Designing a minibinder against a DUF2478 domain-containing protein

How can a small helical protein grip a surface that mixes oily side chains, charges and exposed backbone? Nonpolar groups need a close fit, while polar groups need partners good enough to replace the water they give up. That is the problem posed by this site on a DUF2478 domain-containing protein from Hyphomicrobiales.

The target sequence, possibly one domain of the protein, is: MTTAFPLLAAVRYGKDDAIDALLEAVVRDLQARGARVAGYVQRESDTGAGCCPTTHLEDVTSGVRHVISQPLGAGARGCRLDPQALAALCGELQARLAGGVDLLVLNRFGKGESQGHGFRVAIERAMLDGVPVLTAVHDTYLPAWLDFAGDYAASLAPSRAEVDAWARAALRRTEEPA

The starting binder, 67 residues long, is: SVEFTEEERKAIEELKRAFEEQKKKRNKERFLKFFHLNNEFLLMIRKSPEKKKEFLKMVEELMKELR

This is the structural model for those sequences.
């Protein structure tokens, strides 16, 4: 096999890894170096309502936060992801990709993405356009990620150095000619 | 019209074969081999905006065959 560099990568993480902080730090460093990074990092907030925390996605370009969780309704415990919010964000990402992006970051590759939903379409659009994609996969979904990724994507350790190395190599490899 | 080199034509044929091969698979397996070959081809032709435009048009036509 000629040495092919995978432009899709997921950081494997477990319960003790501060994955959102890791992704944010990587993204902010790349942005400080001039990279056009699009996508979302995940935020959890305590709403004070006594139920599960509210999940937000923060747009890494604008800083705008979007609620993507919704309560299950009266009498139900917990929250669920809001499909309409996710669809709207996915549409925004596809528009953003058309405007020029050096790297796409997505907070998670999880159950929805493994089943062909969520941000799966945006990942595929980015890959068709030759835009590197960085995401994260919880240990729970690792088998589904490996089935999806095969030999054509990278599985990264939850190590800042390893993720930085992949991201910088991906950006160098896809850099537009002068 | 854009003219691809022999090497480029062979790469296009390989990625089209991967597309057809993976189109027959179950939905959950997706087209990652095809996407990989697509990305390698974009790197191969990165210095030619004309080839890039023609190739991306071809890819969009292939993707229309999916529902």
């Amino acid at each position: 096999m000629t040495t092919a560099f995978p432009l899709l990568a997921a950081v494997r993480y477990g319960k003790d890894d501060a994955i959102d902080a890791l992704l944010e730090a990587v993204v902010r460093d790349l942005q400080a170096r001039g990279a056009r990074v699009a996508g979302y990092v995940q935020r959890e907030s305590d709403t004070g309502a006594g139920c599960c925390p509210t999940t937000h996605l923060e747009d890494v370009t604008s800083g705008v936060r979007h609620v993507i969780s919704q309560p299950l309704g009266a009498g139900a415990r917990g929250c669920r992801l809001d499909p309409q919010a996710l669809a709207a964000l996915c549409g925004e990402l596809q528009a953003r990709l058309a405007g020029g992006v050096d790297l796409l970051v997505l907070n998670r590759f999880g159950k929805g993405e493994s089943q062909g939903h969520g941000f799966r379409v945006a990942i595929e659009r980015a890959m068709l356009d030759g835009v590197p994609v960085l995401t994260a996969v919880h240990d729970t979904y690792l088998p589904a990620w490996l089935d999806f990724a095969g030999d054509y994507a990278a599985s990264l350790a939850p190590s800042r150095a390893e993720v930085d190395a992949w991201a910088r190599a991906a950006l160098r490899r896809t850099e537009e000619p002068a | 019209s854009v003219e691809f080199t022999e090497e480029e034509r062979k790469a296009i044929e390989e990625l089209k074969r991967a597309f057809e091969e993976q189109k027959k698979k179950r939905n959950k397996e997706r087209f990652l081999k095809f996407f990989h070959l697509n990305n390698e081809f974009l790197l191969m032709i990165r210095k030619s905006p004309e080839k890039k435009k023609e190739f991306l048009k071809m890819v969009e036509e292939l993707m229309k065959e999916l529902r």

All structures and outcomes here are computed rather than measured, with each change judged from a predicted interface. Every candidate puts mutations into the incumbent, the best binder so far, and is compared with it.

Q: Is F35V + K47R predicted to mature affinity?

A: No, predicted affinity erodes, and the incumbent stays. Binder Phe35, in helix 2, lies against target Glu124, Met127 and Leu128, while loop residue Lys47 touches target Pro177. The candidate cannot be placed reliably. Valine may be too small to replace the ring, though the arginine could also be responsible.

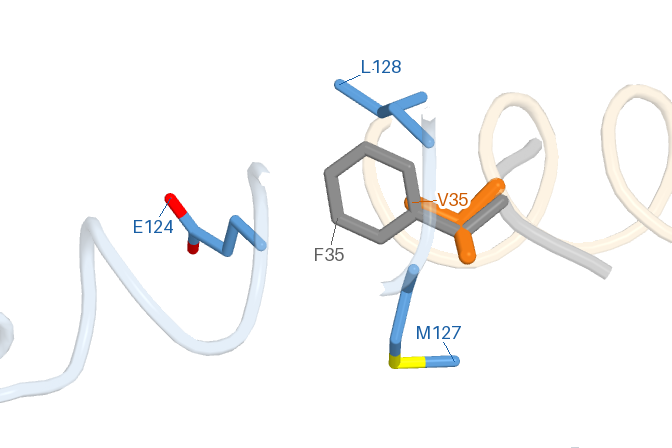
F35V beside target Glu124, Met127 and Leu128, with the old side chain gray, the new one orange and target residues blue. Throughout, dashed lines are the polar contacts of just the one model drawn; only those that persist from model to model count as bonds in the text.

Q: How does modelled binding shift, if at all, with L32F + F34Y?

A: It shifts downward, so both mutations are dropped. In binder helix 2, Leu32 nestles among target Met127, Phe148, Ala149 and Tyr152, while Phe34 only grazes target Leu128. No dependable arrangement emerges afterward. A rigid ring may fit poorly at 32, but the added hydroxyl at 34 is not tested separately.

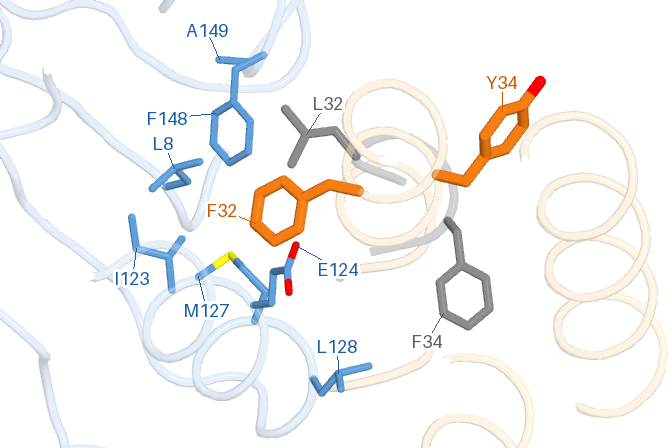
L32F + F34Y near target Met127, Leu128, Phe148 and Ala149.

Q: Does N27E + N39I retain, exceed or fall short of the incumbent's predicted binding?

A: It falls short and is set aside. Binder Asn27 sits in a loop without a lasting target contact, and Asn39, in helix 2, rests on target Leu7. Isoleucine might seem a natural partner for leucine, yet the modelled complex becomes uncertain. The contacts do not reveal which mutation is at fault.

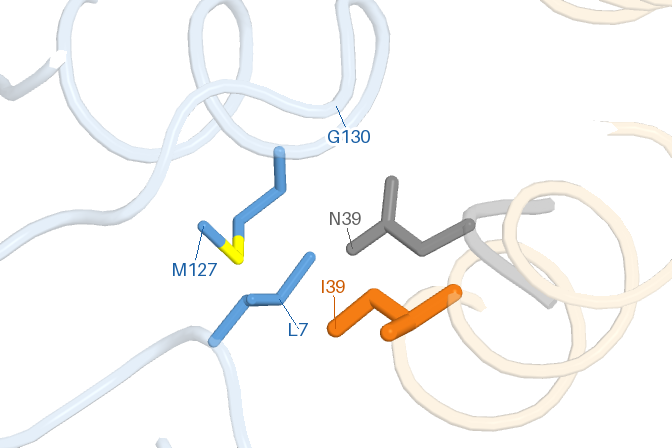
N39I with target Leu7, Met127 and Gly130.

Q: Would R46D be expected to mature affinity?

A: No, computed affinity declines, and arginine stays. This binder loop residue only brushes target Pro177, yet with aspartate the binder finds no settled position. One inference is that a negative charge is unwelcome near target Glu175 and Glu176.

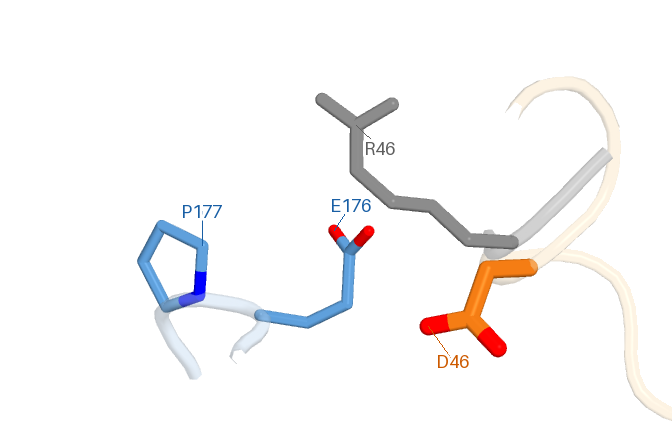
R46D near target Glu176 and Pro177.

Q: Which way, if any, does L32D move predicted binding?

A: Downward, so the incumbent stands. The binder's leucine contacts target Met127, Phe148, Ala149 and Tyr152, whereas the aspartate version has no trustworthy placement. Burying a charge among these largely nonpolar groups probably costs hydration and returns little.

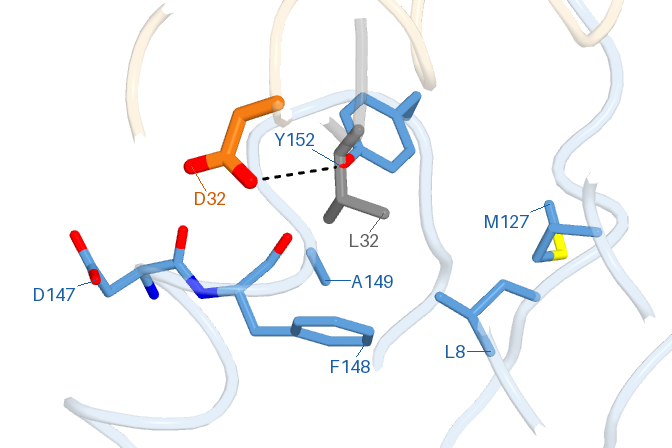
L32D amid target Met127, Phe148, Ala149 and Tyr152.

Q: Is E40Q modelled to match, exceed or trail the incumbent's binding?

A: It exceeds it and becomes the incumbent. Binder Glu40, in helix 2, touches target Ala4 and forms a salt bridge with target Arg173. Glutamine keeps the Ala4 contact but trades the bridge for a hydrogen bond to the backbone of target Phe5. Its amide can donate such a bond, as a carboxylate cannot, and this may seat the helix better. Binder Asn39 also gains packing and a backbone hydrogen bond with target Met127, and binder Leu43 reaches target Leu7.

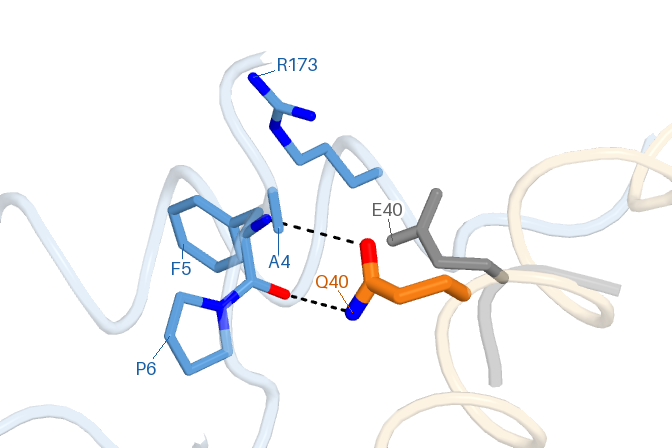
E40Q with target Ala4, Phe5, Pro6 and Arg173.

Q: Does H36F + L56K count as affinity maturation in the prediction?

A: Yes, modelled affinity rises, and both mutations carry forward. In binder helix 2, His36 leans on target Tyr152; phenylalanine keeps that contact and adds target Pro6, plausibly a good setting for a nonpolar ring. In helix 3, Leu56 skims target Leu128, while its lysine replacement skims target Asp129. A like-charge approach between binder Glu60 and that aspartate also disappears. Either mutation could account for the gain.

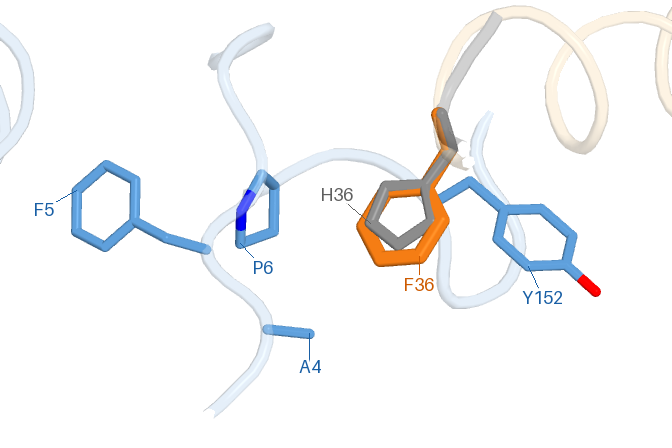
H36F near target Pro6 and Tyr152.

Q: What happens to computed binding with K33R + L43M?

A: It hardly shifts, so the incumbent is kept. Both binder positions are in helix 2. Arginine at 33 lies on target Tyr152 as lysine does. Methionine at 43 keeps leucine's contacts with target Leu7, Arg173 and Thr174 and adds Phe5. Binder Arg46 also picks up target Thr174 and a hydrogen bond to the Glu175 backbone. Extra contacts need not mean a better prediction.

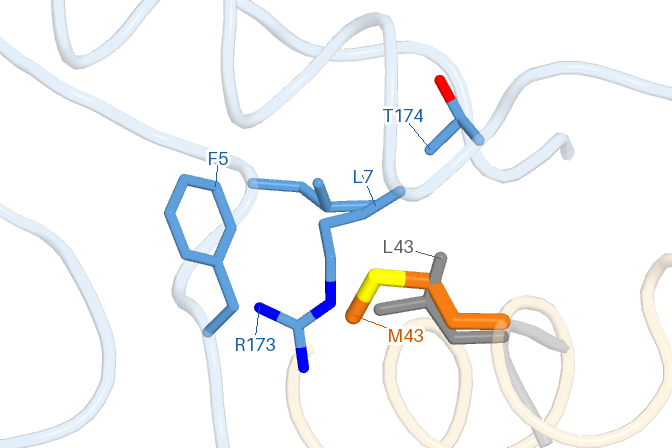
L43M with target Phe5, Leu7, Arg173 and Thr174.

Q: Determine whether N39T + R46K retains, exceeds or falls short of the incumbent's predicted binding.

A: It exceeds it and takes over. Binder Thr39 keeps asparagine's packing against target Leu7 and Met127 but loses the hydrogen bond to the Met127 backbone, and binder Leu32 loses touch with Met127. Where binder Arg46 makes only glancing contacts, lysine hydrogen-bonds to the backbone of target Arg173. That bond may outweigh the losses, or threonine may fit better than the larger isoleucine tried earlier; the pair leaves this open.

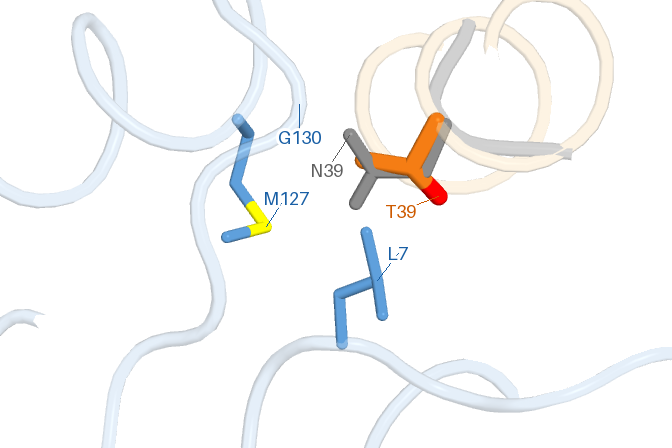
N39T beside target Leu7, Met127 and Gly130.

Q: Is Q40H + V59Y expected to be an affinity-maturing change?

A: No, predicted affinity erodes sharply, and neither mutation is kept. Binder Gln40 touches target Ala4 and bonds to the Phe5 backbone, while Val59, in helix 3, has only slight contact with target Leu128. The candidate has no credible docked position. Histidine may be unable to reproduce glutamine's bond, or tyrosine may crowd the interface.

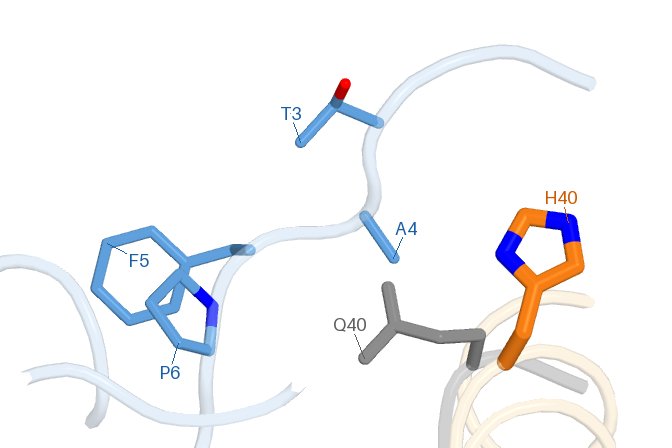
Q40H near target Thr3, Ala4, Phe5 and Pro6.

Q: How does predicted binding respond to N38R?

A: It shifts far downward, leaving the incumbent in place. Binder Asn38, in helix 2, rests on target Leu128 and hydrogen-bonds to the backbone of Met127 and Leu128, near the end of a target helix. With arginine, the model cannot settle on a complex. A short amide probably meets this backbone at a distance that a long, charged side chain cannot match.

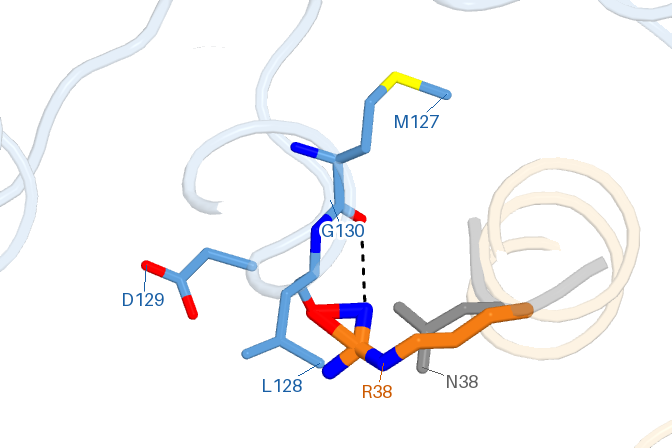
N38R with target Met127, Leu128, Asp129 and Gly130.

Q: Does R30Y hold, exceed or fall below the incumbent's modelled binding?

A: It roughly holds it and is not adopted. Binder Arg30, in helix 2, touches target Phe148 in the starting design but has no persistent partner in the incumbent. Tyrosine finds none either, which may explain why so different a side chain matters so little.

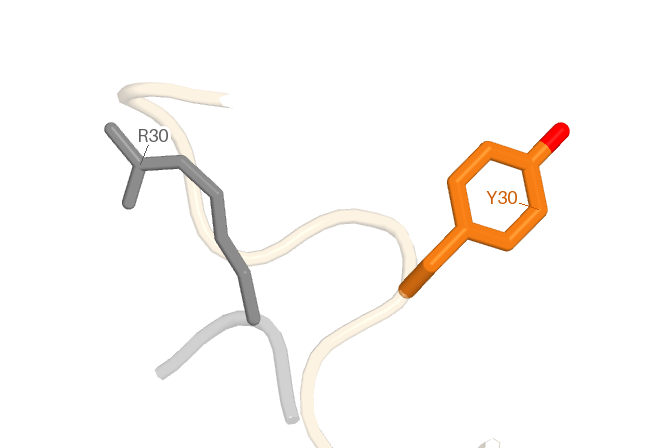
R30Y, with the old binder laid onto the new pose and no target residue close enough to draw.

Q: Would L43R + E60K mature affinity, according to the prediction?

A: No, expected affinity falls, and the pair is discarded. Binder Leu43 lies against target Arg173 and Thr174. Arginine there bonds to the target Phe5 backbone and still touches Arg173, but loses Thr174 and brings like charges together. In binder helix 3, lysine forfeits Glu60's salt bridge with target Arg125. Binder Leu32 regains target Met127, while binder Asn38 loses its backbone hydrogen bonds. Either charge change could be costly.

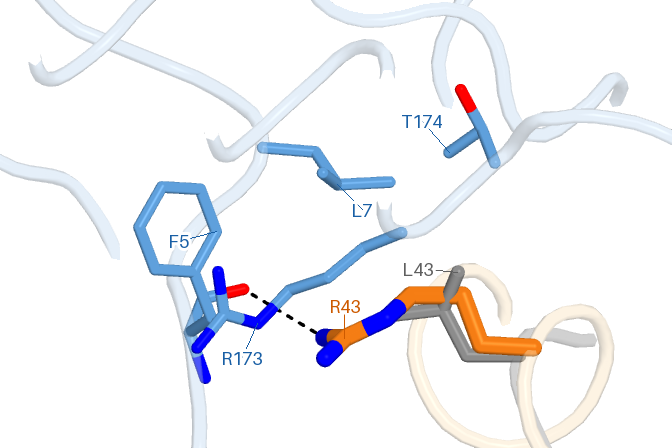
L43R among target Phe5, Leu7, Arg173 and Thr174.

Q: Does computed binding shift with Q22L + L32M?

A: It shifts upward, giving a new incumbent. Binder position 22, in helix 1, has no regular target contact before or after. Methionine at 32 keeps leucine's contacts with target Phe148 and Tyr152 but gives up Ala149. Elsewhere, binder Glu29 hydrogen-bonds to target Tyr152, and binder Leu43 and Lys56 settle against target Leu7 and Asp129, respectively. A flexible nonpolar chain may suit position 32 better than a ring or a charge, although Leu22 could help indirectly.

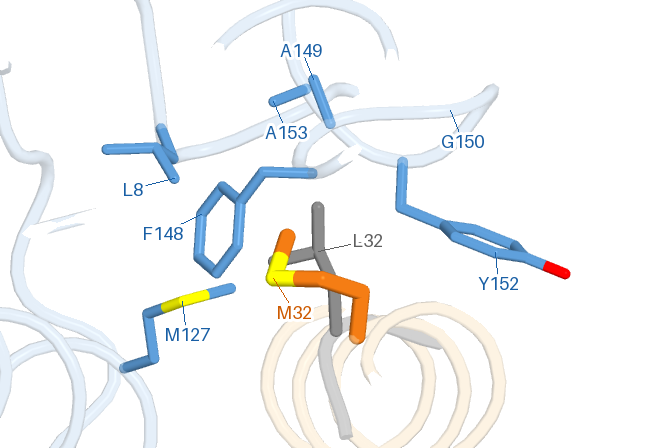
L32M near target Met127, Phe148, Ala149 and Tyr152.

Q: Is A11E + F31M predicted to retain, exceed or fall short of the incumbent's binding?

A: It exceeds it, and both mutations are kept. Neither binder Ala11, in helix 1, nor Phe31, in helix 2, has a consistent target contact. Glutamate now grazes target Met1, and methionine grazes target Arg120 and Glu124. Binder Lys56 also gains a hydrogen bond to the backbone of target Asp129. These small differences do not clearly explain the gain.

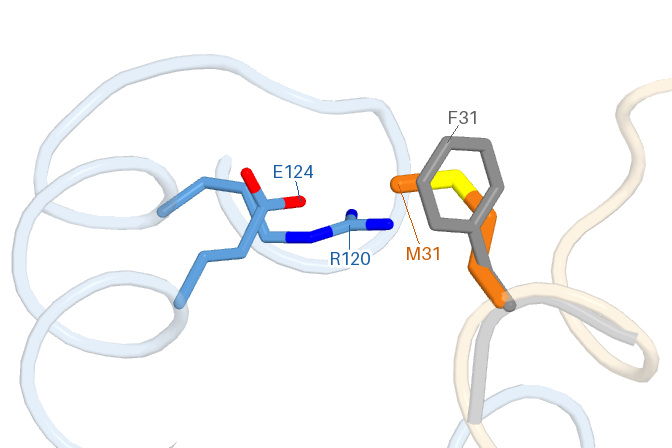
F31M with target Arg120 and Glu124.

Q: Does L42D + L43I mature modelled affinity?

A: No, predicted affinity drops steeply, so the incumbent remains. In binder helix 2, Leu42 lightly touches target Met127 through Gly130, whereas aspartate presses on Gly130. Isoleucine at 43 keeps target Leu7 and Arg173 but loses Thr174. Binder Asn38 and Lys56 lose their backbone hydrogen bonds, although Lys56 gains a salt bridge with target Asp129, and binder Met32 and Lys46 add packing. The new charge or the altered branching may displace the helix, spoiling Asn38's geometry.

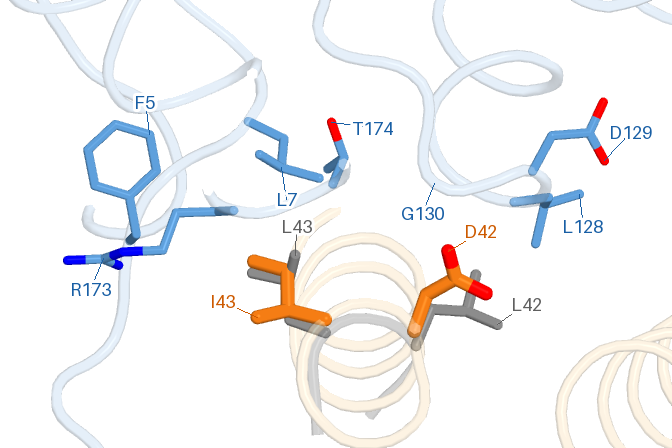
L42D + L43I near target Leu7, Asp129, Gly130, Arg173 and Thr174.

Q: How, if at all, does N38K shift predicted binding?

A: It shifts far downward, and asparagine stays. Binder Asn38's contact with target Leu128 and its bonds to the Met127 and Leu128 backbone give way to an uncertain complex. Lysine, like arginine, can donate hydrogen bonds, so the trouble is probably its length, its charge or both.

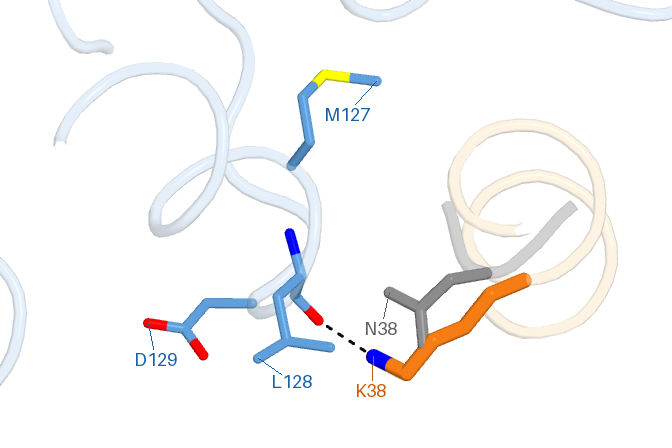
N38K beside target Met127, Leu128 and Asp129.

The best design overall carries A11E + Q22L + F31M + L32M + H36F + N39T + E40Q + R46K + L56K. Its interface is modelled with confidence, and its predicted binding is far better than the start's.

Its sequence is: SVEFTEEERKEIEELKRAFEELKKKRNKERMMKFFFLNTQFLLMIKKSPEKKKEFKKMVEELMKELR

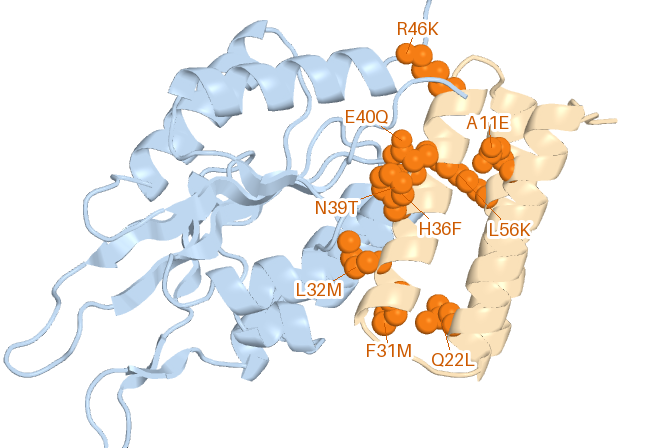
The whole final complex, with the target pale blue, the binder pale orange and side chains that differ from the start as orange spheres.

For this target, the predictions favor a helix that combines nonpolar packing with hydrogen bonds to exposed backbone. The clearest preferences, each tested alone, are for neutral amides: binder Asn38 at the backbone of target Met127 and Leu128, and binder Gln40 at the backbone of target Phe5.

Around these, the favored binder puts a flexible nonpolar chain at 32 against target Phe148 and Tyr152, and aromatic rings at 35 against Met127 and Leu128 and at 36 against Tyr152. It has a compact threonine at 39 and leucine, or perhaps methionine, at 43, both touching target Leu7. At the edges, binder Lys46 and Lys56 bond to the backbone of target Arg173 and Asp129, respectively, and binder Glu60 pairs with target Arg125. These choices are less certain because their mutations come in pairs.

The predictions argue against long positive side chains at binder position 38 and against aspartate at 32 or 46. On paired evidence only, they also discourage valine at 35, phenylalanine at 32, isoleucine at 39, histidine at 40, new charges at 42 or 43, and charge reversal at 60.